The target is a PilZ domain-containing protein from Heteroderinae.

Target sequence: MTSSNNVAGIPSAPVSSALSSDAVQRLLRSDPYMAELVKGLPVCFAGIPHAKETERQQNFLHSIQTAKRLHIAIPSNGLNLYLNLTSEHLVPERNEVQFVSDLHFNGARVRLRGHVNARTLQGKVQIEMVQVQEHRQFSERLERRMVQLRAAALRL

Starting antibody Fv, with heavy and light chains each numbered sequentially: VH: EVQLVESGAEVKKPGASVKVSCKASGYTFTQNAIHWVRQAPGQRLEWMGWIDPAFGETKYSQKFQDRVTITRDTSASTAYMELSSLRSEDTAIYYCARRSTVTAVDEIRSVGGGLAYWGQGTLVTVSS VL: QSALTQPASVSGSPGQSITISCTGTSSAVGGSGYISWFQQHPGKAPKLMLYDVSKRASGVSSRFSGSKSGNTASLTISGLQAEDEADYYCSSSNFSGKLVFGGGTKLTVL

Backbone model:
């Protein structure tokens, strides 16, 4: 029920984003993995790991542009993420795809932003907290995607 | 099956360097960091550092940062740990290790797995 | 950076339950600290028993359980068996993904 800004017991008056932001910042400092994700972590594309490099590059672009999903690995801690993308943007001059995904971290709603080089299939991700007024829309969007994402994850 | 196979035992003199290898198989080498952990006889486990094989980025224990260099060769799926300026107290078994993988679909509740995969250990003996 | 403190030894009889503690700072154990436990028999590499405080590694008996309260993590072994006699280490991840090991606990089965 509760996010990092504590949905339970929320006053009827609008909650200040500044107060929620302060509480979130203290939480982020106390959690070693959340702090690392806020600073940014190296990642790589994790899809079709045994295929040839060119096939993996094509699959990466298909995942981003067509499926709107991305499977990444965080080598430093052994966590793989299966992301449902809310936006993506190709930056051709850097051979780079930039993307956004909305998800939860330890019950708190977060927005993950990342970039991955389309040739090397390596990149970086970081998180930020989602503002209070965005929480309802975020949860509804995530709920609709959950059915699709769980079906996709069973294939992995 | 994930396997980590280390190079053989070494005998070194004080002041020398040693380079231990760790060949990985059974997974995509660039998707998981390789950690190095040592254990002197009768002593506790000591974490030395890790390498991100994709980027070559390393993190080192403060105790070892001035003497340890961790590298990798992605084409050989092999990580290396080099310890320089050896002393008798560096006599230890040196392990490479890798975390198990955890896949998160809709929520991050935990970070990856624990160090589930270990090499067989490499005894390095430093004596005059 | 912060040590993890374990008792040097614990003992128990077959069939009993024993608990090994691992105490550190709030950043190492307290808050969202990510604790693992390892078993090590003489001459062998460490074996991961628990990770993320209470999750059992693949193939680990349900006799091994883990918990955390305040700045102390605990490994509990129920139905103690002779094969459980080993050294046990806790570990924690810090802010940069670095690991810290506890000093180890020798478990003797009497």
């Amino acid at each position: 029920m509760t996010s990092s800004n504590n949905v339970a017991g929320i006053p009827s008056a609008p909650v200040s984003s500044a107060l929620s932001s302060d509480a979130v910042q203290r939480l982020l400092r106390s959690d070693p993995y959340m702090a690392e994700l806020v600073k940014g972590l190296p990642v790589c594309f994790a899809g079709i790991p045994h295929a040839k490099e060119t096939e993996r590059q094509q699959n990466f672009l298909h995942s981003i542009q067509t499926a709107k999903r991305l499977h990444i690995a965080i080598p430093s801690n052994g966590l793989n993420l299966y992301l449902n993308l809310t936006s993506e943007h190709l930056v051709p001059e850097r051979n780079e795809v930039q993307f956004v995904s909305d998800l939860h971290f330890n019950g708190a709603r977060v927005r993950l932003r990342g970039h991955v080089n389309a040739r090397t299939l390596q990149g970086k991700v970081q998180i930020e907290m989602v503002q209070v007024q965005e929480h309802r829309q975020f949860s509804e969007r995530l709920e609709r995607r959950m059915v699709q994402l769980r079906a996709a994850a069973l294939r992995l | 099956e994930v396997q980590l196979v280390e190079s053989g035992a070494e005998v070194k003199k004080p002041g020398a360097s040693v380079k231990v290898s760790c060949k990985a198989s059974g997974y995509t080498f660039t998707q998981n960091a390789i950690h190095w952990v040592r254990q002197a006889p009768g002593q506790r486990l000591e974490w030395m550092g890790w390498i991100d094989p994709a980027f070559g980025e390393t993190k080192y224990s403060q105790k070892f940062q001035d003497r340890v260099t961790i590298t990798r060769d992605t084409s050989a799926s092999t990580a290396y740990m080099e310890l320089s300026s050896l002393r008798s107290e560096d006599t230890a078994i040196y392990y490479c290790a890798r975390r198990s993988t955890v896949t998160a679909v809709d929520e991050i509740r935990s970070v990856g797995g624990g160090l589930a995969y270990w090499g067989q250990g490499t005894l390095v003996t430093v004596s005059s | 950076q912060s040590a993890l403190t374990q008792p040097a030894s614990v003992s128990g009889s077959p069939g009993q339950s024993i608990t090994i503690s691992c105490t550190g700072t709030s950043s190492a154990v307290g808050g969202s600290g990510y604790i693992s436990w390892f078993q090590q028999h003489p001459g062998k590499a460490p074996k991961l028993m628990l990770y993320d405080v209470s999750k059992r590694a693949s193939g680990v008996s349900s006799r091994f359980s883990g918990s955390k309260s305040g700045n102390t993590a605990s490994l509990t072994i129920s139905g103690l068996q002779a094969e459980d006699e080993a050294d046990y280490y806790c570990s924690s991840s810090n802010f940069s993904g670095k690991l810290v090991f506890g000093g180890g606990t020798k478990l003797t089965v009497l």

All structures and changes in binding described here are computed predictions, not measurements.

## Variant 1

Problem: What happens with heavy T30Y, T101A, V102Y and A104W together?

Solution: Computed binding goes down sharply, and no reliable pose emerges. In the starting design, heavy V102 and A104 in CDR-H3 form backbone hydrogen bonds with the target strand at G78, N80 and Y82. Two bulky rings may disrupt this pairing, though no substitution is tested alone.

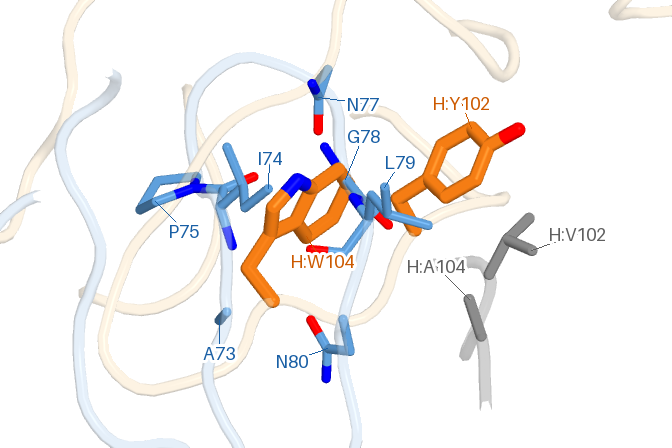
Heavy A104W and V102Y overlaid on the earlier pose near target G78, L79 and N80, with old side chains gray, new ones orange and target residues blue. Each close-up shows one of several predicted models, with close polar atoms joined by dashes; the text follows the consensus of the predictions, so the two can differ.

## Variant 2

Problem: How do heavy N32F, E57I and E107Y fare alongside light Y34F?

Solution: They send computed binding far down, leaving the pose uncertain. Heavy E107 originally rests against target H104, and light Y34 hydrogen-bonds to target D31. Phenylalanine lacks tyrosine's hydroxyl, one possible cost among the four substitutions.

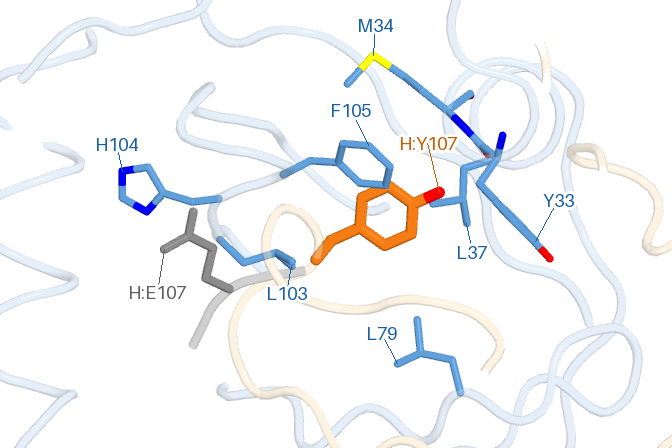
Heavy E107Y overlaid on the earlier pose near target L103, H104 and F105.

## Variant 3

Problem: What does removing a side chain with heavy D106G do?

Solution: Computed binding goes up, making this the best design so far. The aspartate only grazes target L103 and H104, whereas glycine forms a backbone hydrogen bond with H104. Its flexibility probably lets CDR-H3 settle against that strand.

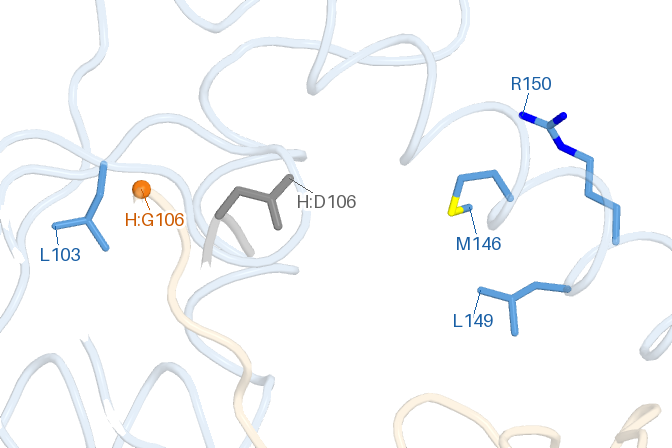
Heavy D106G with target L103, M146, L149 and R150.

## Variant 4

Problem: With heavy G106 carried forward, what is the effect of heavy N32H?

Solution: Computed binding goes down steeply. In CDR-H1, asparagine lightly touches target P75 and G78, while histidine brushes only P75. So small a difference does not explain the drop.

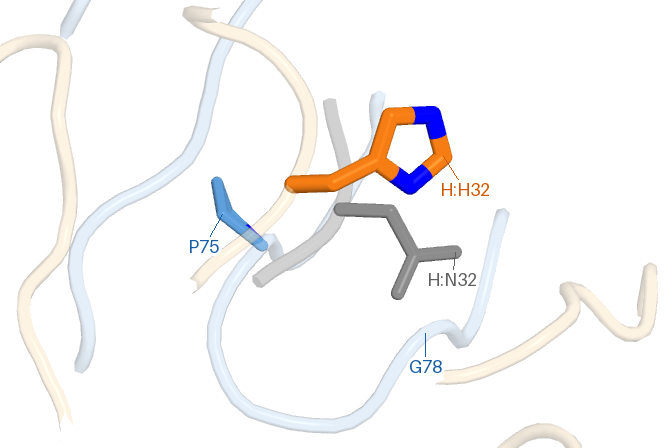
Heavy N32H beside target P75 and G78.

## Variant 5

Problem: How does CDR-H3 respond to heavy G106A and I108M?

Solution: The pair brings computed binding down. Alanine's backbone bonds to target Y82 instead of H104. Methionine keeps most of isoleucine's hydrophobic contacts but trades target L79 for L37, and heavy G112 loses its backbone bond to target N77. Either substitution could be responsible.

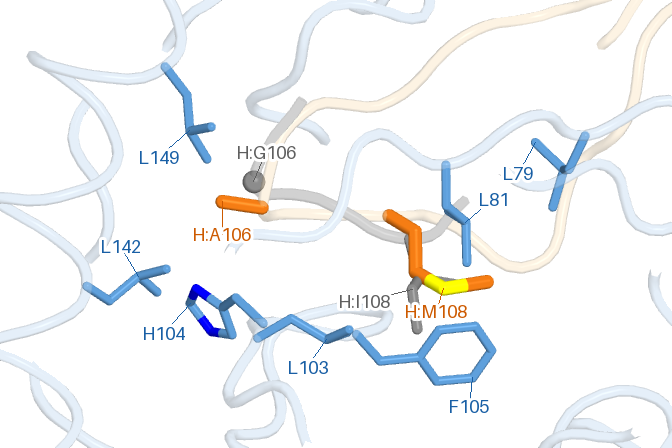
Heavy I108M and G106A near target L79, L81, H104 and F105, with the earlier binder overlaid on the new pose.

## Variant 6

Problem: What follows from heavy N32D and S110A with light S32H and F95Y?

Solution: Computed binding goes far down, and the antibody cannot be placed confidently. Beforehand, light S32 hydrogen-bonds to target D31 and light F95 lies against target P32, while both heavy residues make only glancing contact. The larger light-chain side chains might crowd this patch.

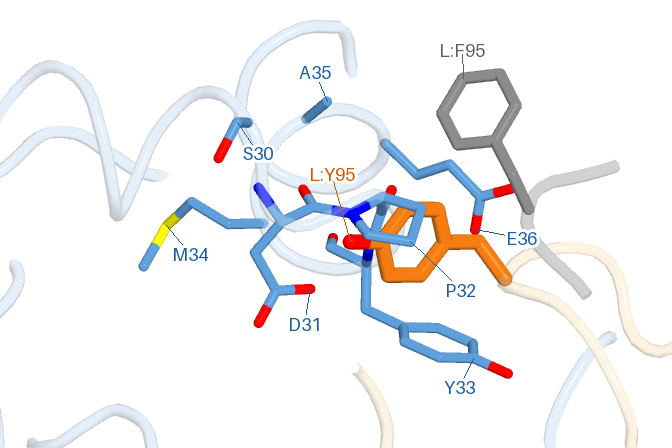
Light F95Y overlaid on the earlier pose near target D31, P32 and Y33.

## Variant 7

Problem: Where do heavy N32H, S100G and V111G plus light N94S take the design?

Solution: Computed binding goes up, and all four are carried forward. Light N94 in CDR-L3 hardly reaches target Y33, but serine hydrogen-bonds to target E36. Heavy V111G gives up packing against target Y33, while heavy positions 32 and 100 remain marginal contacts.

New hydrogen bonds join heavy R99 to target N77, light Y34 to target N106 and light F95 to target E36, although bonds from heavy A54 and G112 disappear. The glycines may let the loops resettle. Heavy N32H is costly alone, so its effect apparently depends on its companions or is outweighed by them.

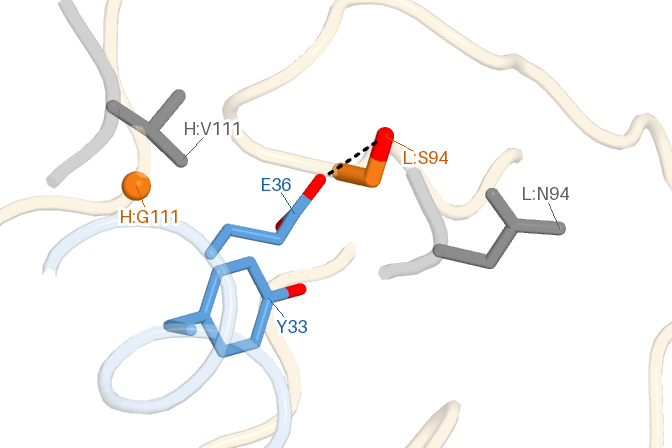
Light N94S and heavy V111G near target Y33 and E36, with the earlier binder overlaid on the new pose.

## Variant 8

Problem: What do heavy T103S and A104L do in CDR-H3?

Solution: They move computed binding up, giving a new best design so far. Leucine retains the backbone bonds to target N80 and Y82 and adds packing against L81, while serine loosens threonine's contact with Y82. Heavy G106 gains a backbone bond to target Y82, and heavy I108 exchanges target L79 for L37. Better hydrophobic coverage plausibly helps, though neither substitution is isolated.

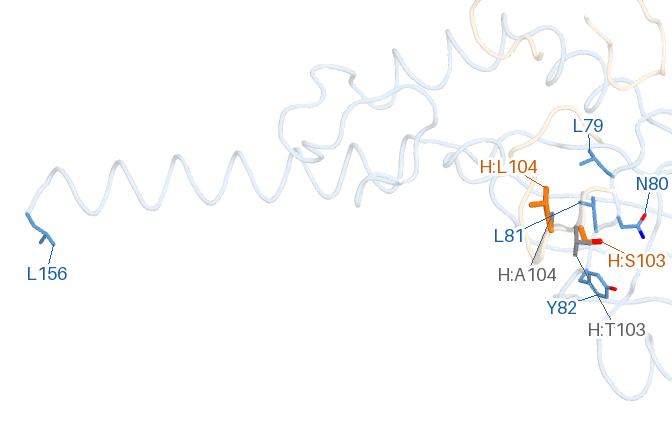
Heavy A104L and T103S beside target N80, L81 and Y82.

## Variant 9

Problem: How do light S96V and G97N play out in CDR-L3?

Solution: Computed binding goes down by a wide margin. Serine makes two hydrogen bonds with target E36, which nonpolar valine scarcely touches, and the new asparagine adds only faint contact. The pose shifts, and despite some new packing, heavy R99 and G106 lose bonds to target N77 and Y82, respectively. Target E36 seems to need a polar partner here.

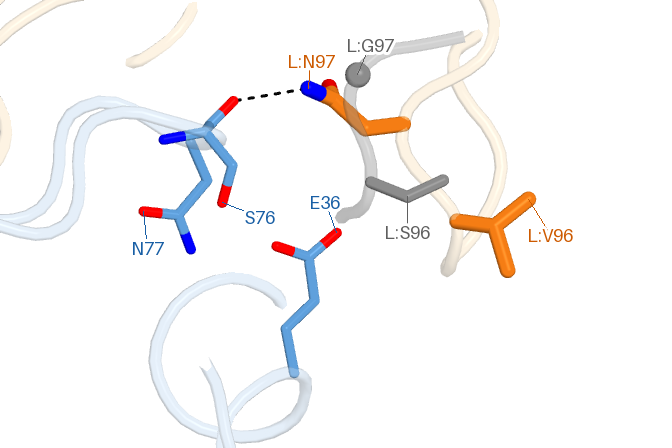
Light S96V and G97N near target E36, S76 and N77, with the earlier binder overlaid on the new pose.

## Variant 10

Problem: What comes of the hydrophobic exchanges heavy L104F and I108L?

Solution: Together they push computed binding far down. Phenylalanine adds contact with target L79, but the new leucine misses target L103. Heavy G106 loses its bond to target H104 and heavy E107 its packing there, although heavy S110 gains bonds to target N106. Side-chain shape appears to matter beyond hydrophobicity.

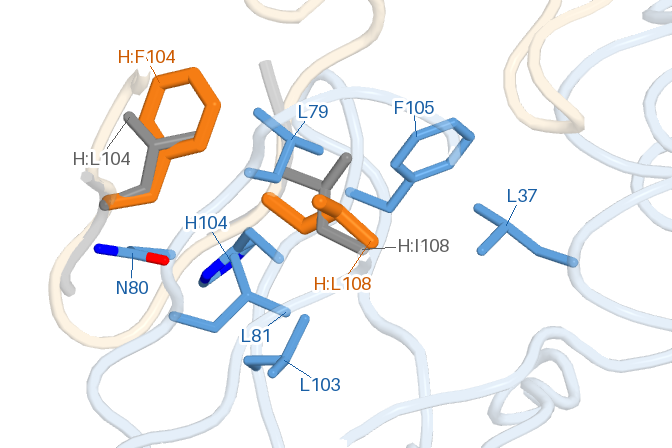
Heavy I108L and L104F among target L37, L79, L81, L103 and F105.

## Variant 11

Problem: Which way does heavy G112V move the prediction?

Solution: Computed binding goes down sharply. Glycine skims target N77 and L79, while valine packs against N77. However, heavy R99's hydrogen bond moves from target N77 to S76, and the same two contacts with target H104 vanish again. A branched residue may distort CDR-H3 at a cost exceeding the added packing.

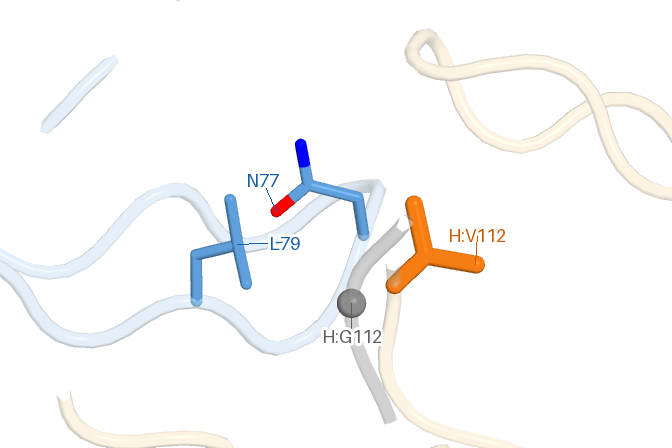
Heavy G112V beside target N77 and L79.

## Variant 12

Problem: What results from heavy R99H, G106L, I108Y and R109N?

Solution: Computed binding ends up far down, with no dependable pose. Heavy R109 is peripheral, but the other three original residues bond to target N77, Y82, H104 and N106, and heavy I108 sits against a hydrophobic patch. Replacing several CDR-H3 anchors at once likely spoils the fit.

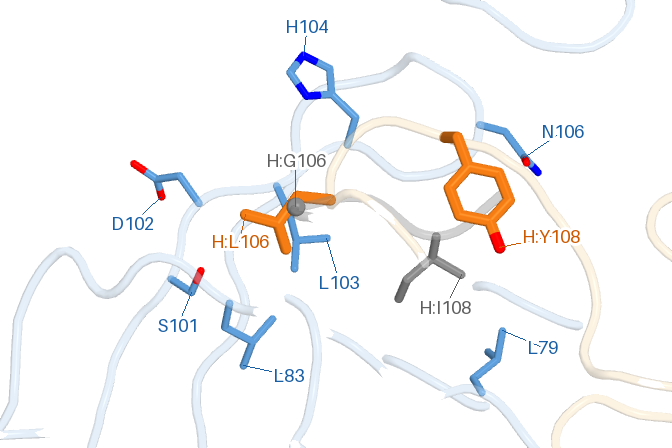
Heavy I108Y and G106L overlaid on the earlier pose near target L103, H104 and N106.

## Variant 13

Problem: How does the design fare with heavy H35I and V105K?

Solution: Computed binding goes down heavily, and the pose is unresolved. Heavy H35 in CDR-H1 originally just brushes target S76, while heavy V105 leans on target Y82. Charged, flexible lysine may replace that compact contact poorly, but heavy H35I could also contribute.

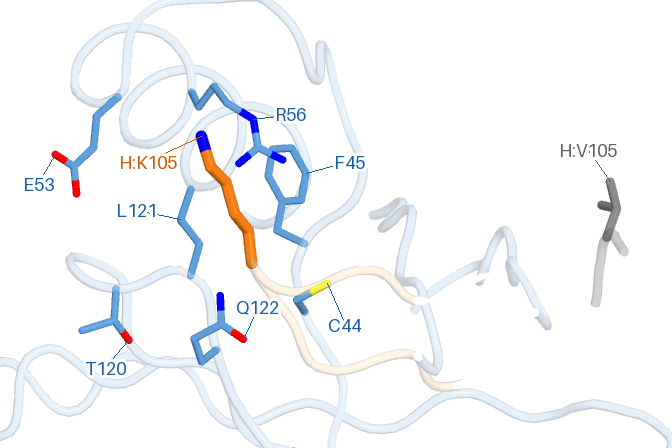
Heavy V105K overlaid on the earlier pose near target C44, F45, E53 and R56.

## Variant 14

Problem: What about heavy A33L, G106Y and G111I with light F95I?

Solution: The combination takes computed binding far down, without a trustworthy pose. In the best design so far, light F95 nestles among target Y33, E36, L37, L41, L79 and F105, while heavy A33 and G106 supply backbone bonds. Removing the ring or enlarging the three small heavy-chain residues could each be damaging.

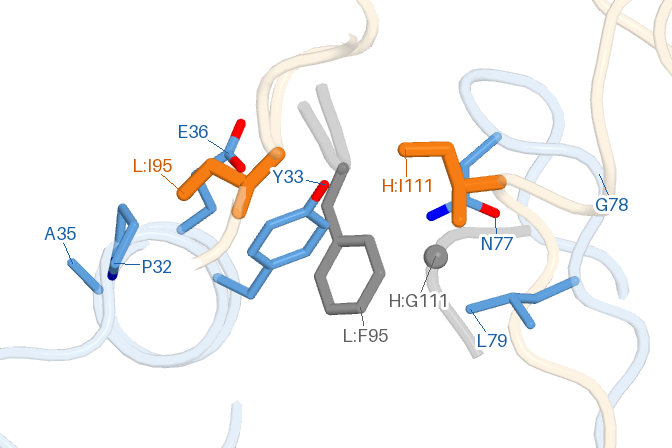
Light F95I and heavy G111I overlaid on the earlier pose near target Y33, E36, N77 and L79.

## What the predictions favor

Variant 8 is the best overall, with computed binding far above the start. It carries heavy N32H, S100G, T103S, A104L, D106G and V111G, plus light N94S.

Final sequence: VH: EVQLVESGAEVKKPGASVKVSCKASGYTFTQHAIHWVRQAPGQRLEWMGWIDPAFGETKYSQKFQDRVTITRDTSASTAYMELSSLRSEDTAIYYCARRGTVSLVGEIRSGGGGLAYWGQGTLVTVSS VL: QSALTQPASVSGSPGQSITISCTGTSSAVGGSGYISWFQQHPGKAPKLMLYDVSKRASGVSSRFSGSKSGNTASLTISGLQAEDEADYYCSSSSFSGKLVFGGGTKLTVL

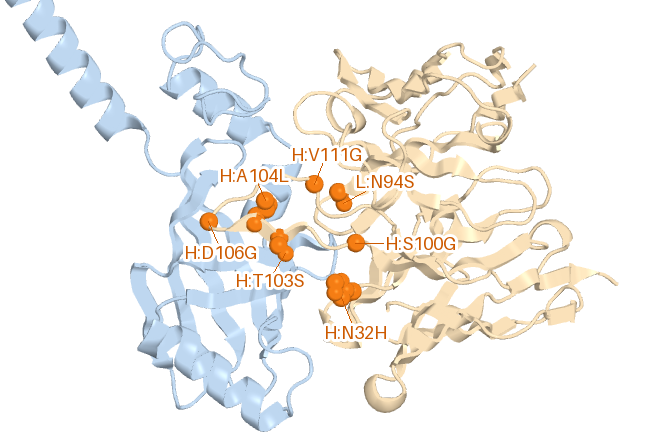
The final complex, with the target pale blue, the binder pale orange and side chains that differ from the start as orange spheres.

The predictions favor a CDR-H3 whose backbone pairs with two target segments, G78 to Y82 and H104 to N106, through heavy V102, L104, G106 and I108. Aliphatic side chains suit heavy 102, 104, 105 and 108, while glycine is preferred at heavy 106 and 112. Heavy R99 adds a hydrogen bond to target N77.

On the light chain, the favored arrangement sets aromatic F95 against the target's hydrophobic patch and gives target E36 small polar partners in light S94 and S96. The predictions argue against crowding CDR-H3 with aromatic rings, enlarging its glycines, or trading those hydrogen bonds for extra nonpolar contact.